A binder at this site on the SAV-6107-like HEPN domain-containing protein from Actinomycetes faced a largely helical surface of mixed chemistry. Small alanines and exposed leucines offered places to bury carbon, but among them lay arginines and aspartates, whose charges are costly to cover without a partner. The structures and binding effects described here are computed predictions, not experimental findings.

The target sequence: MIDPLVNDFRFDAVLAACKAARRDVLIGAHLALGLARHILVVGMVLRDQAKSTTHHRHGGTRYDAWAARLAAAPAPYDPAAIIAAIRYYTVALQDLLTEHGVQAHLDNGPLLTLLDAVDQHTLDATGHGIQGIK

The starting nanobody: QVQLVETGGGLVQPGGSLRLSCTASGFTIRYYSLTWYRQAPGKQRELVAVITASGGRTNYTDSVRGRFTISRDNTKNMVYLQMNSLKPEDTAVYYCNVLLRTSWGQGTQVTVSS

The two are predicted to dock like this:
């Protein structure tokens, strides 16, 4: 139930990182902002799984605090900030799942390692997006 | 608003050591990969070292590998470059930056001379 949503998040995170590394800010920002939406959808599914009646309306609940927490992400409107926002949202998703007892199969270690590898690949491409003229 | 300020440069004899510091303000470095670059007189700015956002992976240009160590302290919002076994060819202005950012601070001068 949650696994497909987390996989969709991870796919878009990798794609956004690739776009940022190529300085495709419009598409990178679009994808990075979409990660916040993915996390909110996971939150809504977790809330709905925990409830069985309409008497459990959640205005002023802990799920509202998640929206505020997502708003604190780096604003993803340049390549560096896009990558930083992806890392912020990855940690935020892991925290949401952990706080709701979702299983260890949702380890974000591999994604964070992949994001570091994207940074290394950017540097290995001899600085097209990083340094001035040699 | 976003600032990175380099300090710790100076004059040192060959074989000596220096520790450069970089203080970030206006943002937190926690989610950024960080770099040191240097620019020698008459030369282009070159990458010296990088440390990933996780802090677990570093890389260095070949000429400094084994002599320089990049590190970070996310709680102090600082990046460091420990430079050992300094050589005259290490003389340059040193700059820190976040990866993919194209704006530069003032840098800090390192001069290695006997």
């Amino acid at each position: 139930m949650i696994d497909p949503l987390v996989n969709d998040f991870r796919f878009d995170a990798v794609l956004a990182a690739c776009k940022a590394a190529r300085r495709d800010v419009l598409i990178g920002a679009h994808l990075a902002l979409g990660l916040a939406r993915h996390i909110l959808v996971v939150g809504m599914v977790l809330r709905d799984q925990a409830k069985s009646t309409t008497h459990h309306r959640h205005g002023g609940t802990r799920y509202d605090a998640w929206a505020a927490r997502l708003a604190a992400a780096p604003a993803p409107y340049d390549p560096a900030a896009i990558i930083a926002a992806i890392r912020y949202y990855t940690v935020a998703l892991q925290d949401l799942l952990t706080e709701h007892g979702v299983q260890a199969h949702l380890d974000n270690g591999p994604l964070l390692t992949l994001l570091d590898a994207v940074d290394q690949h950017t540097l290995d491409a001899t600085g097209h997006g990083i340094q001035g003229i040699k | 608003q976003v600032q990175l300020v380099e300090t710790g440069g100076g004059l040192v004899q060959p074989g000596g050591s220096l520790r450069l510091s970089c203080t970030a303000s206006g943002f937190t470095i926690r989610y950024y990969s960080l770099t040191w670059y240097r620019q020698a007189p008459g030369k282009q700015r070159e990458l010296v070292a990088v440390i990933t956002a996780s802090g677990g992976r570093t890389n260095y240009t070949d000429s400094v590998r084994g002599r320089f160590t990049i590190s970070r302290d996310n709680t102090k919002n600082m990046v460091y470059l420990q430079m050992n076994s300094l050589k005259p060819e290490d003389t340059a202005v040193y700059y820190c930056n976040v990866l993919l950012r194209t704006s530069w601070g003032q840098g800090t001068q390192v001069t290695v001379s006997s």

Residues are numbered sequentially along each chain, not by an antibody scheme. At the outset, the binder's CDR1 lay against the target helix bearing Ala80 to Tyr88 and reached across to Asp119. CDR2 met the target's Arg87, Asp116 and Leu123, while CDR3 spanned its Arg23, Pro79 and Leu123. Each variant was compared with its parent, the best design up to that point.

Ser33Glu replaced a CDR1 serine that hydrogen-bonded to the target's Asp119. The change rendered the binder far less potent in the prediction, and no reliable complex emerged. Glutamate probably brought a longer, negatively charged side chain up against a carboxylate that the small hydroxyl had suited.

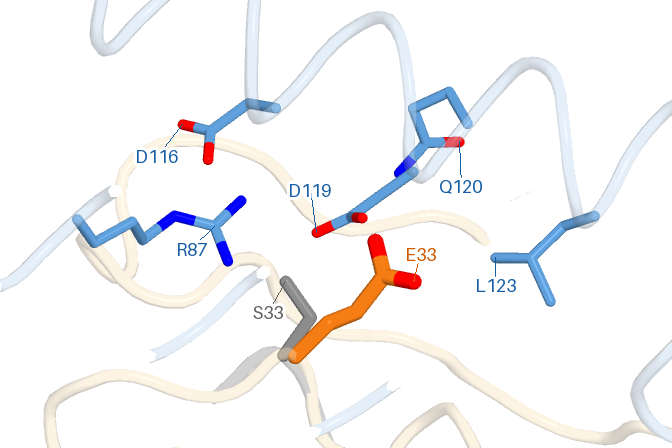
Ser33Glu overlaid on the parent's pose near the target's Asp116 and Asp119, with the old side chain gray, the new one orange and target residues blue. In every panel, a dashed line is a polar contact in that particular model; a bond that most other predictions lack is treated as absent in the text.

Tyr31Phe/Arg57Lys altered a CDR1 ring resting on the target's Ala84, Arg87 and Tyr88, and a CDR2 arginine that grazed its Asp116. The predicted outcome was a gain in binding, and this variant became the parent. Phe31 kept the same partners, so the tyrosine hydroxyl appeared dispensable, while Lys57 brushed the target's Thr113. The binder's Leu100 picked up the target's Ile83, and its Ser54 lost a hydrogen bond to Asp116. Neither change could be credited alone.

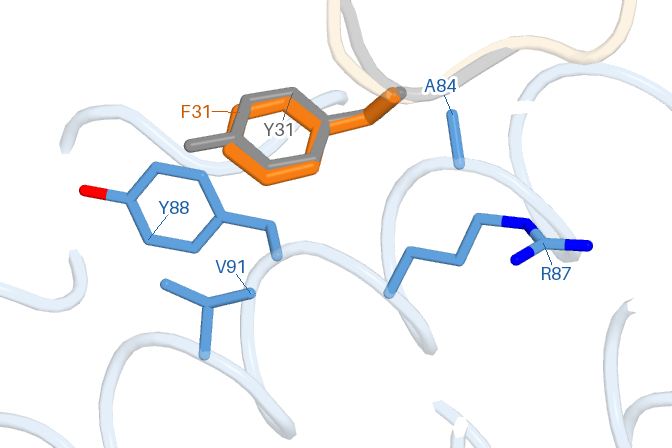
Tyr31Phe among the target's Ala84, Arg87, Tyr88 and Val91.

Ser54Lys/Val98Ser was built from this new parent, whose Ser54 hydrogen-bonded to the target's Arg87 and leaned on Leu112, and whose Val98 just reached Ala80. It was modelled as much the weaker binder, without a credible pose. A lysine beside the target's arginine could have been repelled, although losing the valine might also have unsettled the base of CDR3.

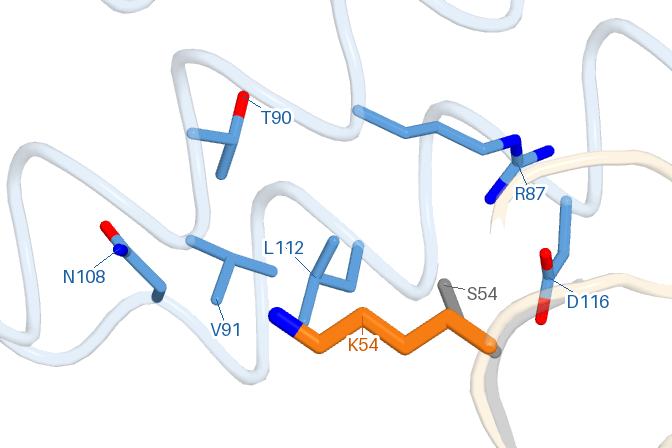
Ser54Lys overlaid on the parent's pose near the target's Arg87, Leu112 and Asp116.

Arg30Leu/Tyr32Asp changed two CDR1 residues: an arginine at the fringe of the target's Val91 and a tyrosine covering its Ala80 and Ala84. With the pair introduced, predicted affinity fell steeply, and the binder could not be placed with confidence. Aspartate was a plausible cause, since alanines offer a ring a flat nonpolar bed but give a charge no compensation.

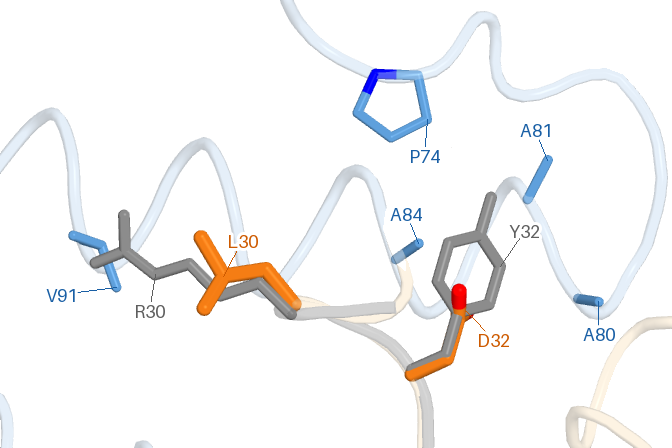
Arg30Leu/Tyr32Asp overlaid on the parent's pose by the target's Ala80, Ala84 and Val91.

Phe31Glu/Val98Lys put charges in place of the ring on the target's Ala84, Arg87 and Tyr88 and the valine near its Ala80. Computed binding was greatly diminished, leaving no dependable pose. Glutamate might in principle have paired with Arg87, but stripping away the aromatic surface, or putting lysine at a hydrophobic position, probably cost more.

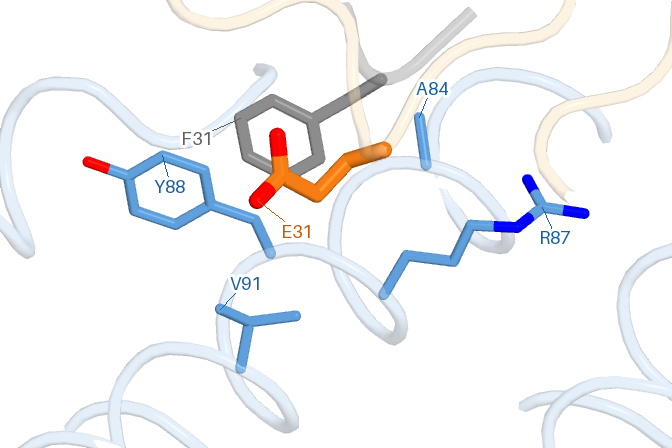
Phe31Glu beside the target's Ala84, Arg87 and Tyr88.

Arg101Ile replaced a CDR3 arginine that made only glancing contact with the target's Ala80. For this variant, predicted binding was much lower. Ile101 found no lasting partner, and the neighbouring Leu100 lost both its packing on the target's Ala21 and its backbone hydrogen bond to Arg23. The binder's Thr52 also released Asp116, and fresh contacts from Phe31, Ser33 and Ser54 did not compensate. The β-branched residue may have shifted the loop.

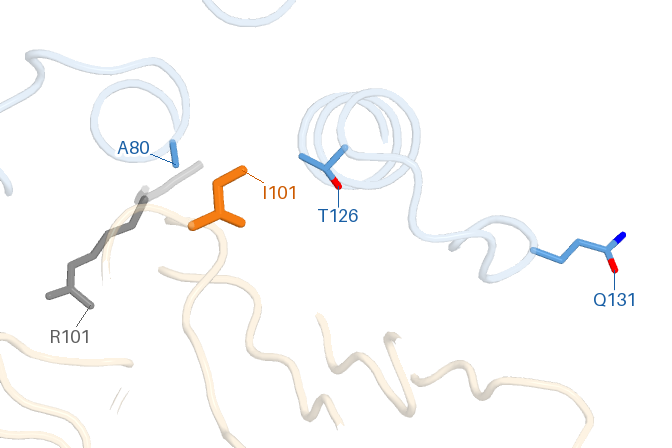
Arg101Ile near the target's Ala80, Thr126 and Gln131.

Thr35Val exchanged a hydroxyl for a methyl at a CDR1 position with no persistent target contact. It made the binder less potent in the model. Val35 only skimmed the target's Leu123. As the two side chains are nearly the same shape, the hydroxyl may have served a purpose within the nanobody.

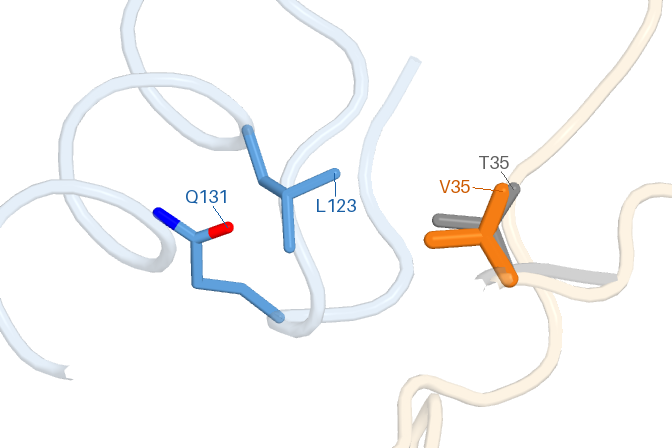
Thr35Val near the target's Leu123 and Gln131.

Leu99Ile/Leu100Tyr changed two CDR3 leucines. The first packed against the target's Asp119 and Leu123; the second nestled among its Ala21, Pro79, Ala80, Ile83 and Thr122, with a backbone hydrogen bond to Arg23. The computed outcome was no real change in binding, so the parent was retained. Both replacements preserved those contacts, and Tyr100 added packing and a hydrogen bond to Asp119. This patch seemed to accept another large hydrophobic residue, with the new bond perhaps only repaying the cost of shedding water.

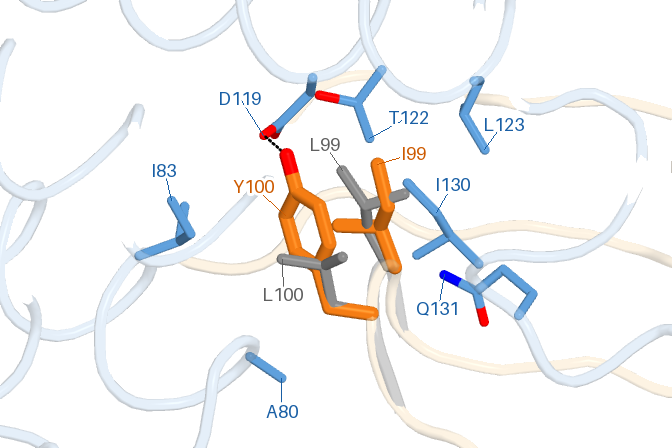
Leu99Ile/Leu100Tyr among the target's Ala80, Ile83, Asp119, Thr122 and Leu123.

Thr35Ser returned to the threonine that stood clear of the target, this time keeping the hydroxyl and removing the methyl. It was predicted to be the weaker binder. Ser35 lightly touched the target's Leu123, and CDR2 rearranged: Ser54 took over Thr52's hydrogen bond to the target's Asp116 but left Arg87 and Leu112. With valine also disfavored, both threonine groups may have helped support the binding face.

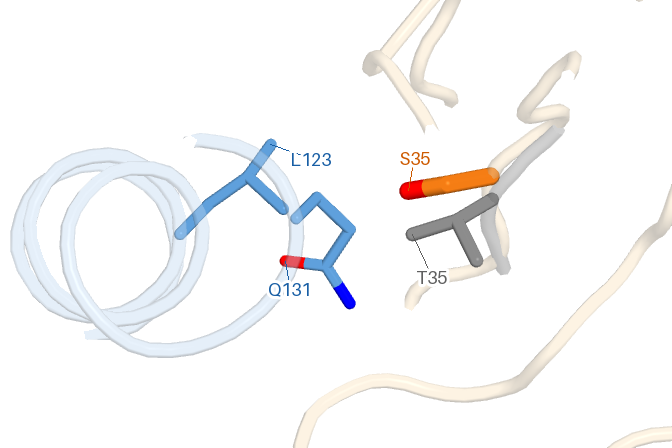
Thr35Ser near the target's Leu123 and Gln131.

Thr35Arg placed a long cation at the same non-contacting position. With it introduced, modelled affinity fell sharply, and no convincing complex formed. There was probably too little room for arginine, consistent with a position that needed threonine's particular size and polarity.

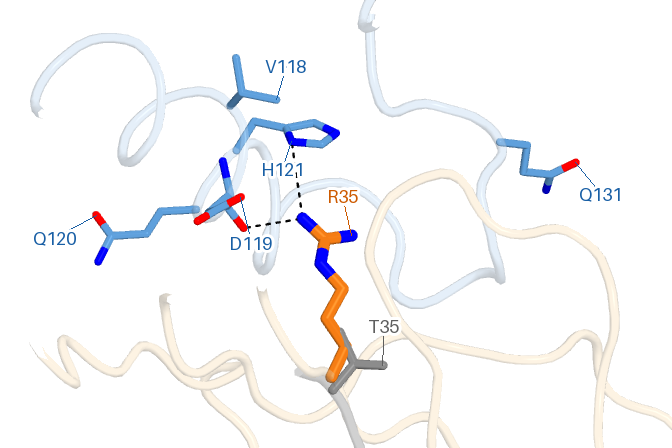
Thr35Arg with the target's Asp119, Gln120 and Gln131.

Arg30Glu/Leu99Ala reversed the charge at the edge of the target's Val91 and shortened the leucine lying on its Asp119 and Leu123. Predicted binding was severely diminished, with the pose left uncertain. Either the charge reversal or the lost packing could have been responsible; this pair could not distinguish them.

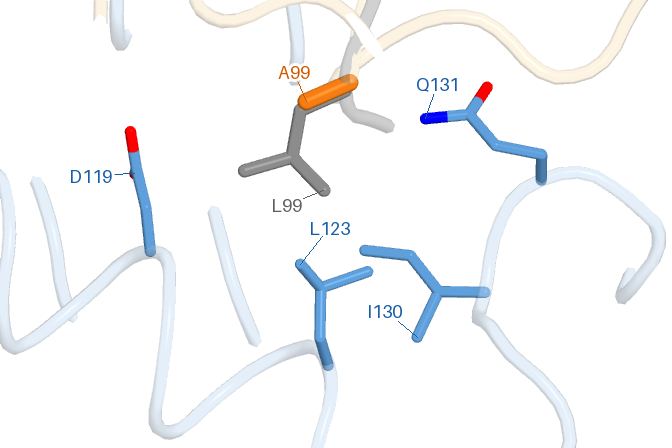
Leu99Ala overlaid on the parent's pose by the target's Asp119 and Leu123.

Ser33Tyr/Val50Gln enlarged the serine bonded to the target's Asp119 and made polar the CDR2 valine resting on its Leu123. Here computed binding was far lower, and the binder found no well-defined position. Tyrosine probably crowded a spot that had already rejected glutamate, while an amide would have been a poor partner for leucine.

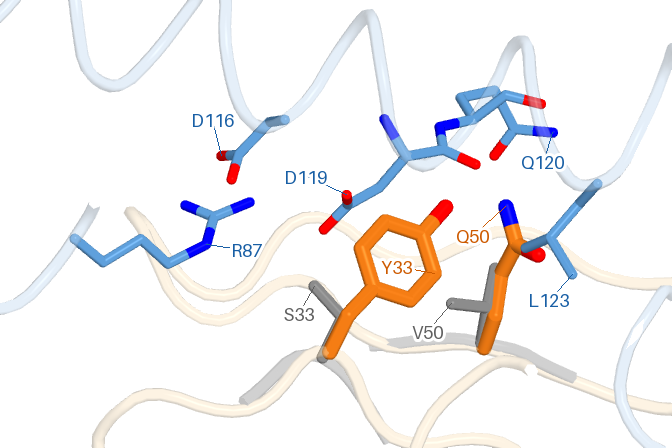
Ser33Tyr/Val50Gln overlaid on the parent's pose near the target's Asp119, Gln120 and Leu123.

Leu100Asn/Arg101Tyr replaced the leucine seated by the target's Pro79, Ala80 and Ile83, along with the arginine grazing Ala80. The pair left the binder far less potent by prediction, with no trustworthy pose. Asparagine lacked the nonpolar surface that leucine and tyrosine had both supplied, but replacing Arg101 had already proved costly on its own.

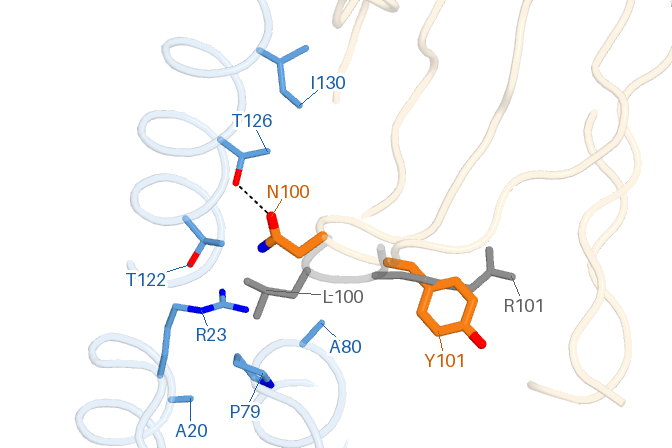
Leu100Asn/Arg101Tyr near the target's Arg23, Pro79, Ala80 and Thr122.

Gly55Arg added a side chain to a CDR2 position that had made no consistent contact. The predicted outcome was a gain in binding, and the variant became the parent. Arg55 lay along the target's Gly109 and Asp116, hydrogen-bonding to the Gly109 backbone and to Thr113, while its own backbone bonded to Asp116. The binder's Ser54 also regained its bond to that aspartate. A long hydrogen-bond donor apparently suited this oxygen-rich stretch of helix.

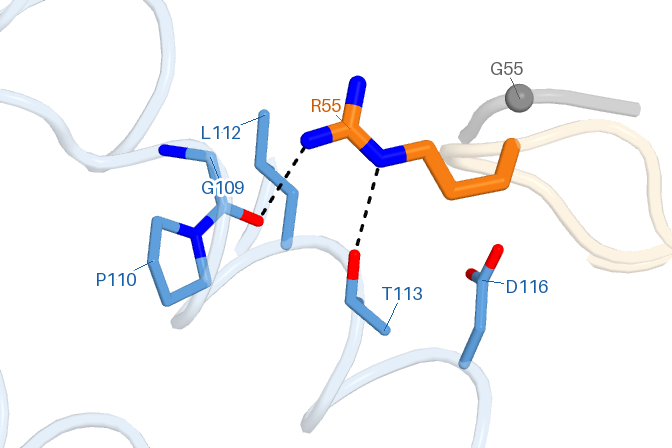
Gly55Arg alongside the target's Gly109, Thr113 and Asp116.

Ala53Asn/Asn59Ser was built on the Arg55 parent, changing the CDR2 alanine against the target's Arg87 and an asparagine that brushed its Gln120. It was by far the weaker binder in the model. Asn53 still packed on Arg87 and Ser59 gained a hydrogen bond to Gln120, but Arg55 no longer packed on Asp116. The larger residue at 53 may have nudged the loop, though these contacts hardly explained so large a loss.

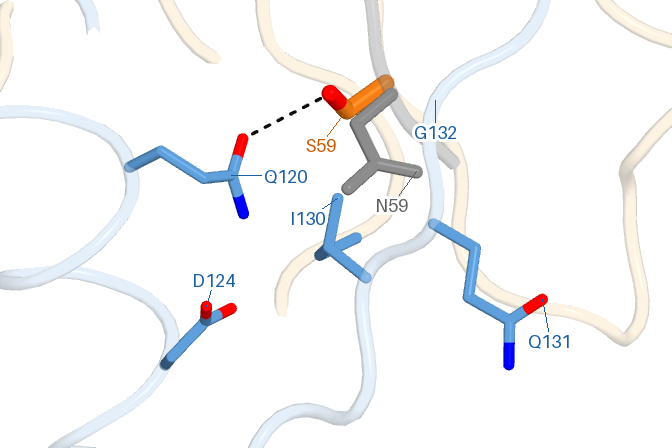
Asn59Ser near the target's Gln120 and Asp124.

Tyr32Ala/Thr52Val removed the ring over the target's Ala80 and Ala84 and the hydroxyl of a threonine that bonded to Asp116 and packed against both it and Gln120. With both changes, expected affinity dropped a long way. Ala32 lost touch with the target, and Val52 kept only the packing on Asp116. The binder's Arg55 and Leu100 also lost packing on Asp116 and Ile83, respectively. Uncovering the alanines probably contributed, as both variants lacking Tyr32 fared badly, though neither isolated it.

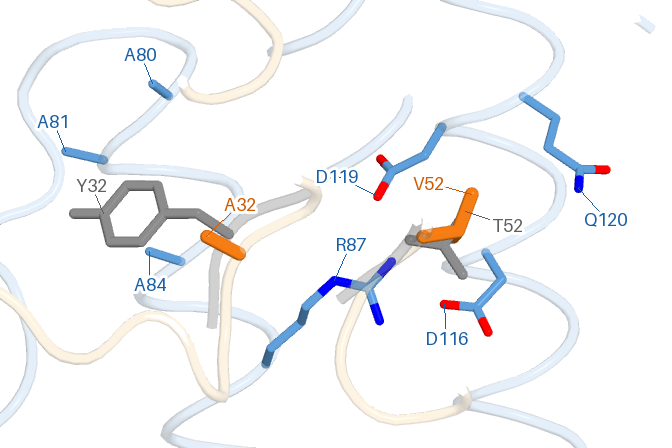
Tyr32Ala/Thr52Val with the target's Ala80, Ala84, Asp116 and Gln120.

Ser54Gly/Leu99Ala trimmed the serine that bonded to the target's Arg87 and Asp116 and touched Leu112, together with the leucine on its Asp119 and Leu123. Predicted binding was enhanced, and both changes were kept. Gly54 made no stable contact, Ala99 retained only Asp119, and Thr52 lost its hydrogen bond to Asp116. Arg55, however, traded its Gly109 packing and its backbone bond to Asp116 for packing on Leu112 and a salt bridge with Asp116. Glycine may have freed the turn to allow this, although the two changes were not separated. Tolerance of Ala99 here also cast suspicion on Arg30Glu in the earlier pairing, albeit in a different parent.

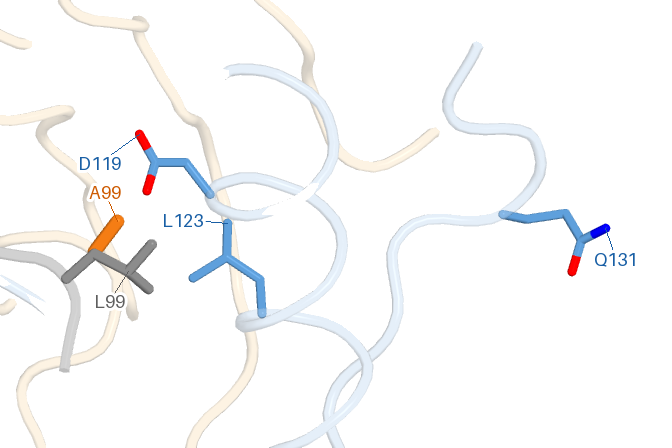
Leu99Ala beside the target's Asp119 and Leu123.

That variant was the best overall, carrying Tyr31Phe/Ser54Gly/Gly55Arg/Arg57Lys/Leu99Ala. It was predicted to bind far better than the starting design, with a confidently modelled interface.

Its sequence: QVQLVETGGGLVQPGGSLRLSCTASGFTIRFYSLTWYRQAPGKQRELVAVITAGRGKTNYTDSVRGRFTISRDNTKNMVYLQMNSLKPEDTAVYYCNVALRTSWGQGTQVTVSS

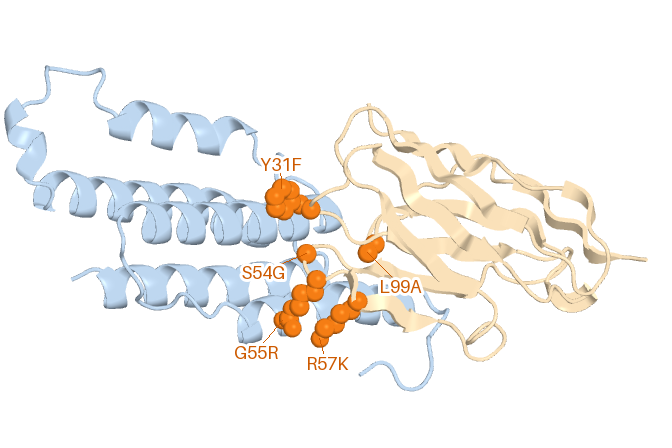
The final complex, with the target pale blue, the binder pale orange and side chains that differ from the start as orange spheres.

The predictions favored aromatic rings at binder positions 31 and 32, covering the target helix from Ala80 to Val91, and a large hydrophobic residue at 100, beside Pro79 and Thr122, with its backbone bonded to Arg23. On the target's other helix, they favored a small hydroxyl at binder position 33 for Asp119, and nonpolar residues at 47 and 50 against Leu123. The clearest single gain came from arginine at 55, which ultimately engaged the target's Leu112, Thr113 and Asp116, flanked in the binder by Thr52 and small residues at 53 and 54. Position 99 did not need bulk in that setting.

The models disfavored acidic residues at binder positions 30 to 33, a larger side chain at 33, and polar replacements on the nonpolar patches, although much of that evidence came from paired changes. They also favored leaving the binder's Thr35 and Arg101 alone, despite how little either touched the target.